Scientist: The target is a DUF5619 domain-containing protein from Archaeoglobales, possibly just one domain of it, and the binder is an antibody Fv.

The target sequence is MEVEVKIKDYEIDFEKATSLANSIASNFGEAMLLSWCDYKRGVRNPDVECCGENSWEIYAKNRGGNLKIKINEDYAFMFRIQ

The starting design is VH: QVQLQESGPGLVKPSETLSLTCTVSGGSMKSRRQLFGWIRQPPGKGLEWIGSIYTVGYAFYNPSLKSRVTISVDTSKNQFSLKMNSMTAADTAVYYCARNGRLRIDGDGGFAGEAFAYWGQGTLVTVSS VL: QSALTQPPSVSGAPGQRVAISCTGSSALIGDANDVHWYQQLPRTAPKLLIYGNKYRPSGVPDRFSGSQSGTSASLVITGLQPEDEADYFCQSYDLSLQVTVFGTGTKVTVL

What does the site look like?

Colleague: It spans helices bearing Phe14, Asn22, Tyr59 and Arg63, strands bearing Leu33, Trp36 and Asn45, and a loop from Pro46 to Glu49. H: and L: mark the binder's heavy and light chains, each numbered sequentially, and unprefixed residues are the target's. Every structure and change in binding here is predicted, not measured. The starting design has no reliable pose.

Scientist: What comes of H:E114Q in CDR-H3 with L:S96N in CDR-L3?

Colleague: It scores above the start and becomes the incumbent. A pose emerges in which L:Asn96 hydrogen bonds to Asn22 and rests on Leu33, while H:Gln114 only grazes Asn45. Asparagine's amide can both donate and accept hydrogen bonds, which may suit this spot, though neither replacement is tested alone.

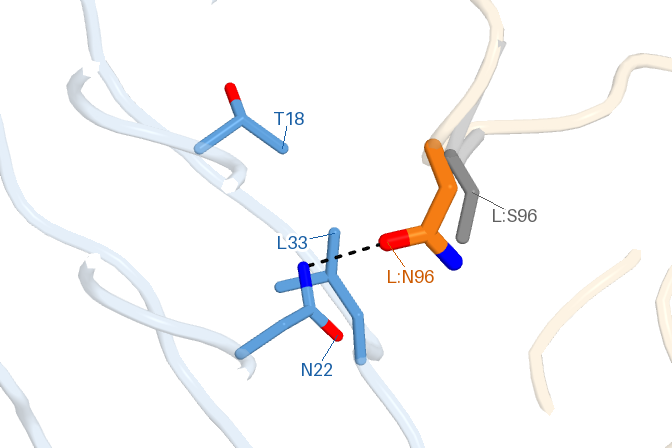
L:S96N near Thr18, Asn22 and Leu33, with the old binder laid onto the new pose, the old side chain gray, the new orange and the target's residues blue. In every panel, a dashed line is a polar contact in that particular model; the text goes by what most predictions agree on, which may be fewer bonds.

Scientist: And H:D108E and H:F111L in CDR-H3, with L:D34E in CDR-L1?

Colleague: That scores level with the incumbent, which stays. The longer H:Glu108 loses aspartate's salt bridge to Arg63, while H:111 and L:34 remain marginal contacts. A new hydrogen bond from L:Tyr93 to Asn45 may compensate.

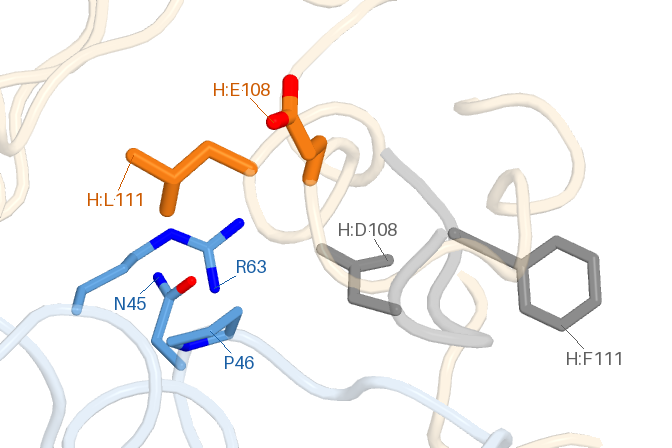
H:D108E and H:F111L near Asn45, Pro46 and Arg63, with the old binder laid onto the new pose.

Scientist: What about H:G110T, H:F111L and H:G113D, all in CDR-H3?

Colleague: Another tie, so nothing carries forward. H:Thr110 reaches Pro46 and Tyr59, where glycine only brushed Val48. H:Leu111 lies along Asp47 to Glu49, and the two loops form backbone hydrogen bonds. But H:Asp113 puts negative charge beside Asp47, and H:Arg102 loses its salt bridge to Glu49, plausibly cancelling those gains.

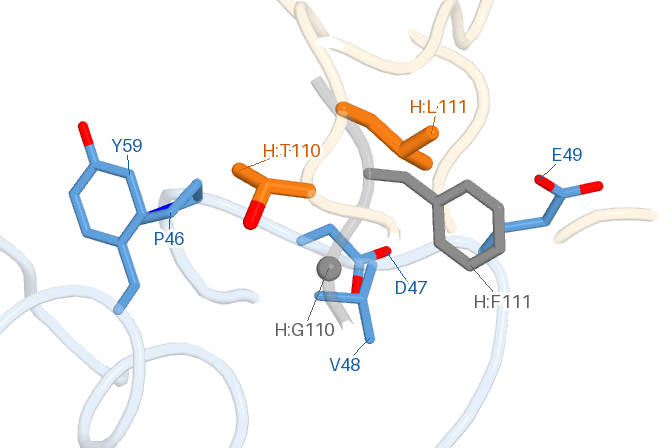
H:F111L and H:G110T with Pro46 to Glu49 and Tyr59.

Scientist: How about H:G110H with L:G30N in CDR-L1?

Colleague: This design scores above the incumbent and replaces it. The ring of H:His110 sits against Pro46, Val48 and Tyr59, and L:Asn30 meets Met32, where glycine had no lasting contact. H:Phe111 gains a backbone hydrogen bond with Asp47, and H:Phe60 reaches Phe14. Filling space beside two former glycines seems to outweigh losing the H:Arg102 bridge to Glu49.

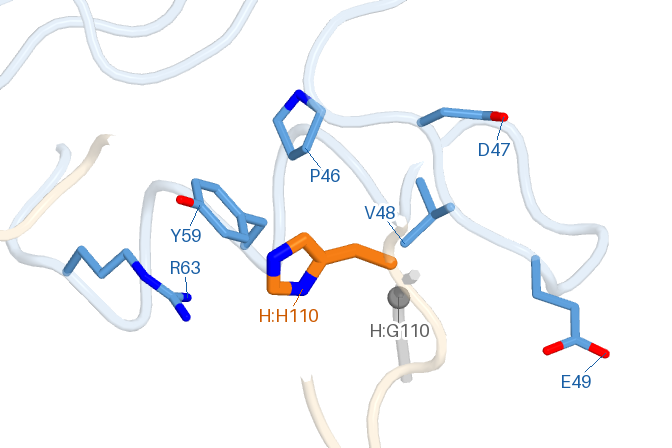
H:G110H with Pro46 to Glu49, Tyr59 and Arg63.

Scientist: What do H:G109P and H:A112V do in CDR-H3?

Colleague: They score below the incumbent and are dropped. H:Gly109 made a backbone hydrogen bond with Glu49, which is lost with proline, a residue that restricts the backbone and has no amide hydrogen. H:Val112 stays clear of the target, as alanine did. Packing on Phe14 and the H:Arg102 bridge to Asp47 also go, suggesting a wider disturbance.

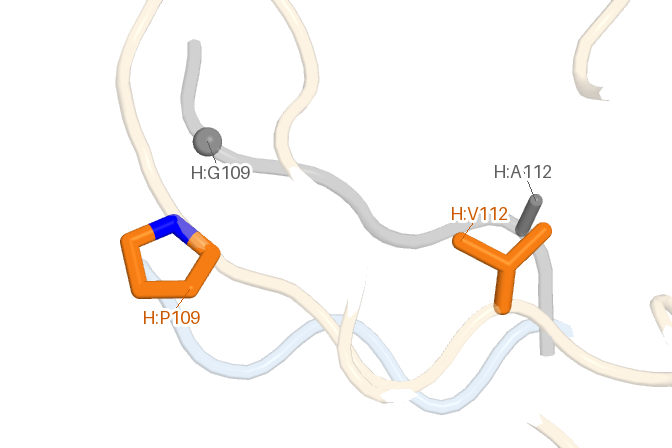
H:G109P and H:A112V, with the old binder laid onto the new pose and no target residue close enough to draw.

Scientist: And H:F60W in CDR-H2 with H:F111Y?

Colleague: The pair scores about the same, and the incumbent stands. H:Trp60 still leans on Phe14. H:Tyr111 keeps the backbone bond and the packing on Asp47 and Glu49, though not Val48. Both positions appear to tolerate a larger aromatic group.

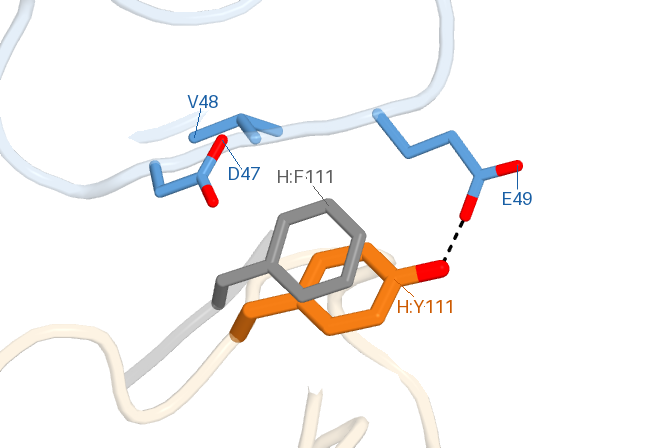
H:F111Y with Asp47, Val48 and Glu49.

Scientist: What happens with H:H110W and L:D31W, the latter in CDR-L1?

Colleague: The design scores below the incumbent and is set aside. H:Trp110 keeps Val48 and Tyr59 but trades Pro46 for Ser55. L:Trp31 lies against Arg63 and Arg80, yet cannot replace aspartate's salt bridge to Arg80. H:Arg102 also leaves Asp47. Added bulk seems a poor exchange for paired charges.

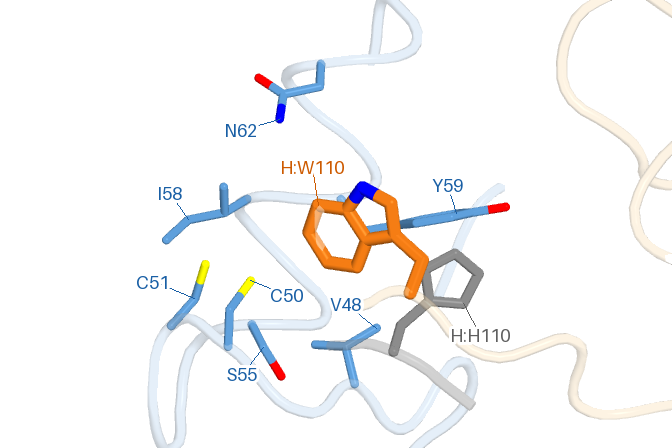
H:H110W with target residues including Val48, Ser55 and Tyr59.

Scientist: How do H:H110I, L:D31E and L:N96I fare?

Colleague: They score far below the incumbent, which stays. No credible pose remains. Isoleucine has neither histidine's flat ring for Pro46 and Tyr59 nor asparagine's amide for Asn22, and glutamate lengthens the partner of Arg80. Any of these could be responsible.

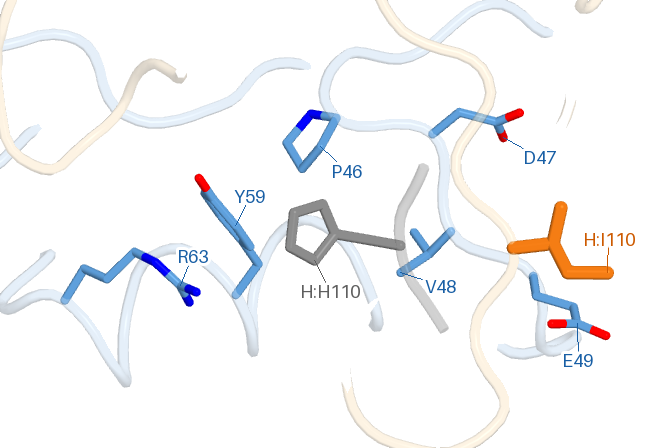
H:H110I laid onto the earlier design's pose, near Pro46 to Glu49, Tyr59 and Arg63.

Scientist: And H:F111H, with L:A32W in CDR-L1 and L:L95Y in CDR-L3?

Colleague: This too scores far below the incumbent and is discarded. Again the model finds no dependable pose. L:Leu95 was nestled against Leu33, Leu34, Trp36 and Asn45, and the backbone of L:Ala32 bonded to Tyr59, so big rings may crowd both places. Histidine also makes H:111 more polar beside Val48.

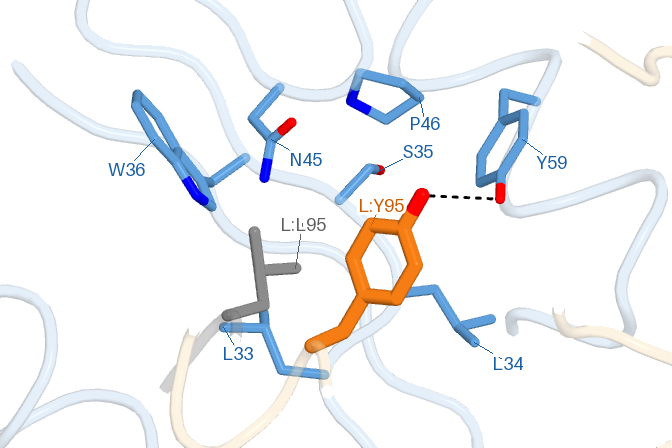
L:L95Y with Leu33 to Trp36, Asn45, Pro46 and Tyr59.

Scientist: What of H:D106F in CDR-H3 and L:Y93R in CDR-L3?

Colleague: That scores below the incumbent and is not kept. H:106 has no stable contact either way, and L:93 only skims Asn45, so their own contacts don't explain it. The effect may be indirect: H:His110 leaves Pro46 and Tyr59 for Arg63, and H:Arg102 switches from Asp47 to Glu49.

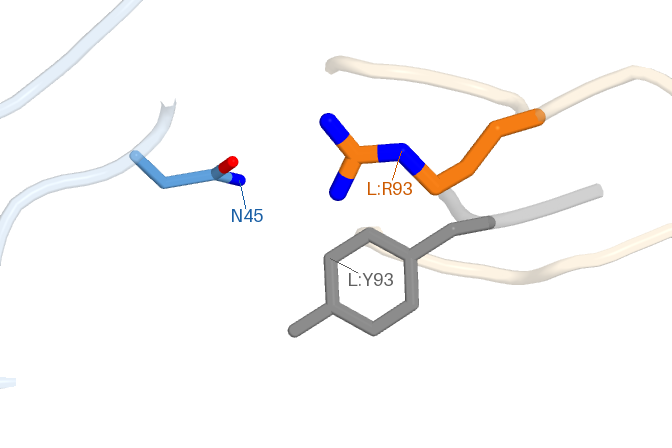
L:Y93R beside Asn45.

Scientist: What about H:Y58R in CDR-H2, with H:Q114E and L:L95I?

Colleague: It scores above the incumbent and takes over. The pose shifts. The restored H:Glu114 hydrogen bonds to Asn45, and L:Ile95 keeps the hydrophobic strand contacts, swapping Asn45 for Ser35. H:Arg58 leaves tyrosine's place on Phe14 for Arg41 and Val43, despite the like charge of Arg41. H:Tyr54 bonds to the Arg44 backbone and H:Phe60 moves to Trp36. Together these apparently outweigh lost salt bridges to Glu15 and Asp47.

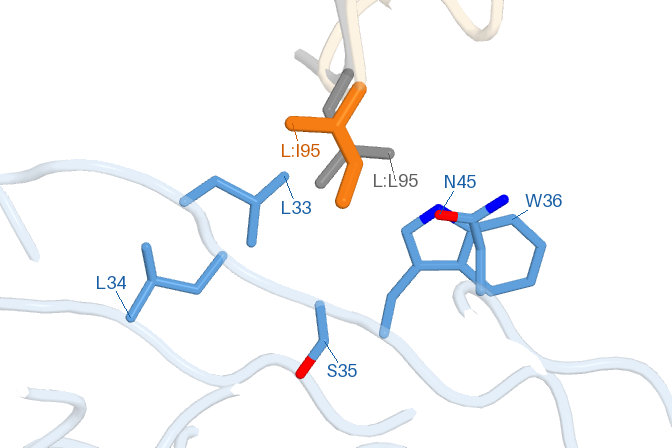
L:L95I with Leu33 to Trp36 and Asn45.

Scientist: And H:R32K in CDR-H1, with H:R58L and L:I95L?

Colleague: This scores far above the incumbent and succeeds it. The pose moves again. H:Leu58 fits against Phe14, Trp36 and Arg41, plausibly relieving charge repulsion while covering aromatic surface. H:Lys32 hydrogen bonds to the Arg41 backbone, where arginine only brushed Gly42 and Val43. L:Leu95 holds Leu33, Leu34 and Trp36. H:Phe60 regains Phe14 and the framework's H:Lys66 regains Glu15, so the credit is hard to divide.

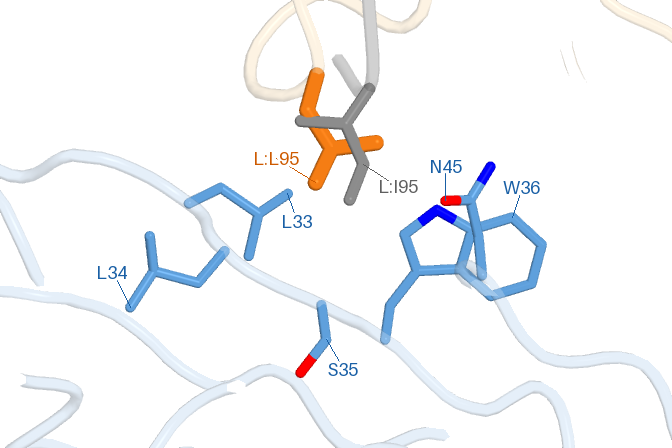
L:I95L with Leu33 to Trp36 and Asn45.

Scientist: What follows from H:F36W in CDR-H1 with H:F111D?

Colleague: It scores far below the incumbent, so both are dropped. H:Asp111 loses phenylalanine's backbone bond and packing along Asp47 to Glu49, and an acid is probably unwelcome beside that acidic loop. H:Arg104 loses Glu49, and H:Arg102 moves there from Asp47. H:36 stays off the target, although tryptophan could disturb the binder internally.

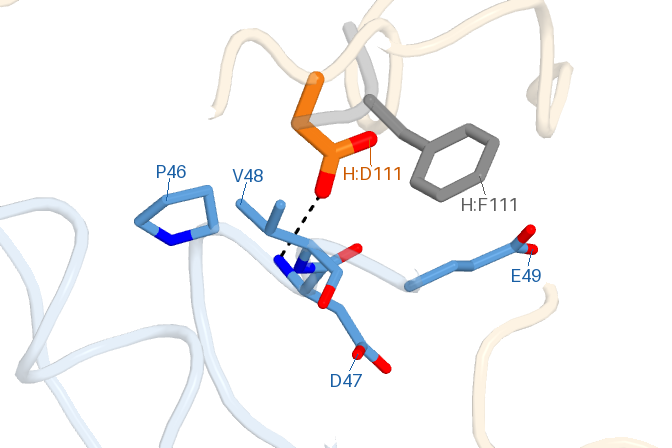
H:F111D with Pro46 to Glu49.

Scientist: And H:G107D with H:E114Q, both in CDR-H3?

Colleague: That scores on a par with the incumbent, which remains. H:107 makes no persistent contact before or after, and H:Gln114 loses the hydrogen bond to Asn45. H:Gly109 loses its bond to Glu49, but H:Asp106 takes over the Arg63 bridge from H:Asp108. The loop seems able to rearrange at little cost.

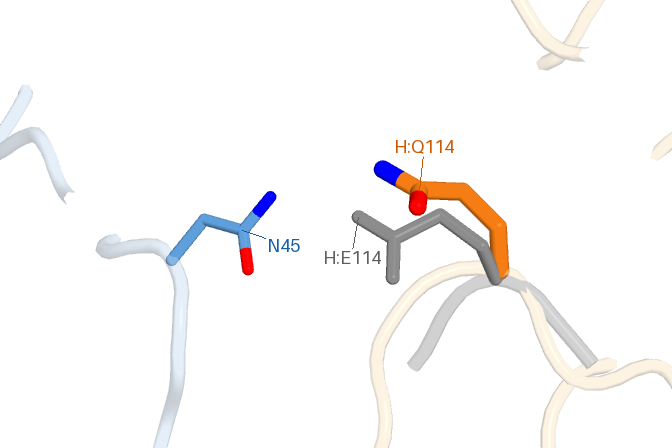
H:E114Q beside Asn45.

Scientist: What about H:Q34Y in CDR-H1 and H:T55V in CDR-H2, with H:E114Q?

Colleague: The design scores far below the incumbent and is rejected. H:Gln114 keeps the Asn45 bond here and featured in the previous tie, so suspicion falls on the other replacements. Neither of those positions engages the target, before or after. The Arg63 bridge and some packing on Glu49 and Leu33 vanish, perhaps through altered loop shapes, but the cause is unclear.

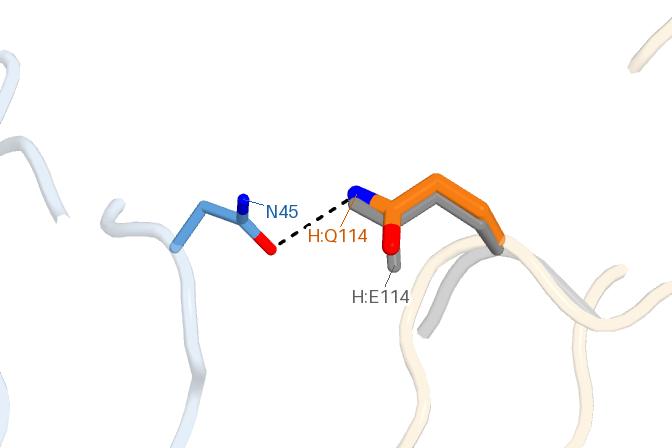
H:E114Q with the target's Asn45.

Scientist: How do H:N100R and H:R102V in CDR-H3 turn out?

Colleague: They score far below the incumbent, which holds. H:Val102 cannot make arginine's salt bridge to Asp47, and H:Arg100 barely reaches that residue, which asparagine did not contact. H:Arg104 also loses Glu49. Positive charge apparently needs the right placement to serve this loop.

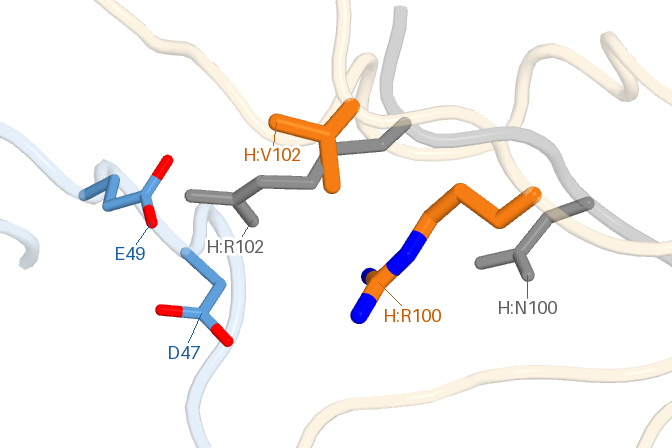
H:R102V and H:N100R with Asp47 and Glu49.

Scientist: Which design is best overall?

Colleague: The one from H:R32K, H:R58L and L:I95L. It scores far above the start, with a confidently predicted interface. Its net replacements are H:R32K, H:Y58L, H:G110H, L:G30N and L:S96N.

Its sequence is VH: QVQLQESGPGLVKPSETLSLTCTVSGGSMKSKRQLFGWIRQPPGKGLEWIGSIYTVGLAFYNPSLKSRVTISVDTSKNQFSLKMNSMTAADTAVYYCARNGRLRIDGDGHFAGEAFAYWGQGTLVTVSS VL: QSALTQPPSVSGAPGQRVAISCTGSSALINDANDVHWYQQLPRTAPKLLIYGNKYRPSGVPDRFSGSQSGTSASLVITGLQPEDEADYFCQSYDLNLQVTVFGTGTKVTVL

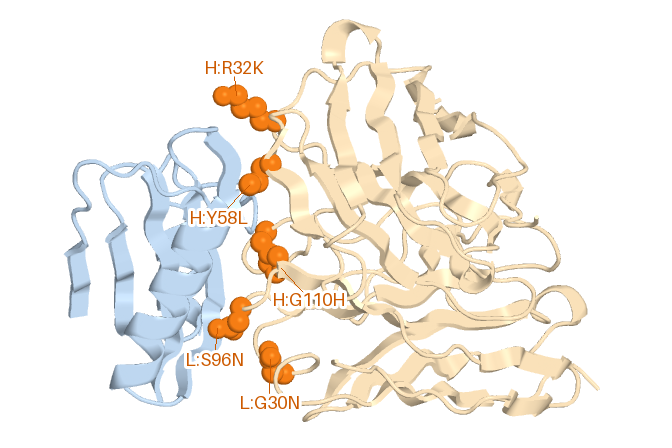
The whole final complex, with the target pale blue, the binder pale orange and side chains that differ from the start as orange spheres.

Scientist: So what does this target want from a binder?

Colleague: The predictions favor hydrophobic cover for Phe14, Leu33, Leu34 and Trp36, supplied by leucines at H:58 and L:95 and an aromatic at H:60. They favor an amide at L:96 for Asn22, asparagine at L:30 against Met32, and lysine at H:32 for the Arg41 backbone.

Along Pro46 to Glu49, they favor glycine at H:109 for backbone pairing, histidine at H:110 against Pro46 and Tyr59, and phenylalanine at H:111, where tyrosine also seems tolerated. Charges should be complementary: arginines at H:33, H:102 and H:104 for Asp47 and Glu49, H:Lys66 for Glu15, and aspartates at H:108 and L:31 for Arg63 and Arg80.

Since the replacements came in groups, the warnings are inferences. The predictions disfavor acids facing the acidic loop, proline at H:109, removing H:Arg102, and large rings at L:31, L:32 or L:95. Even positions that never touch the target may be costly to change.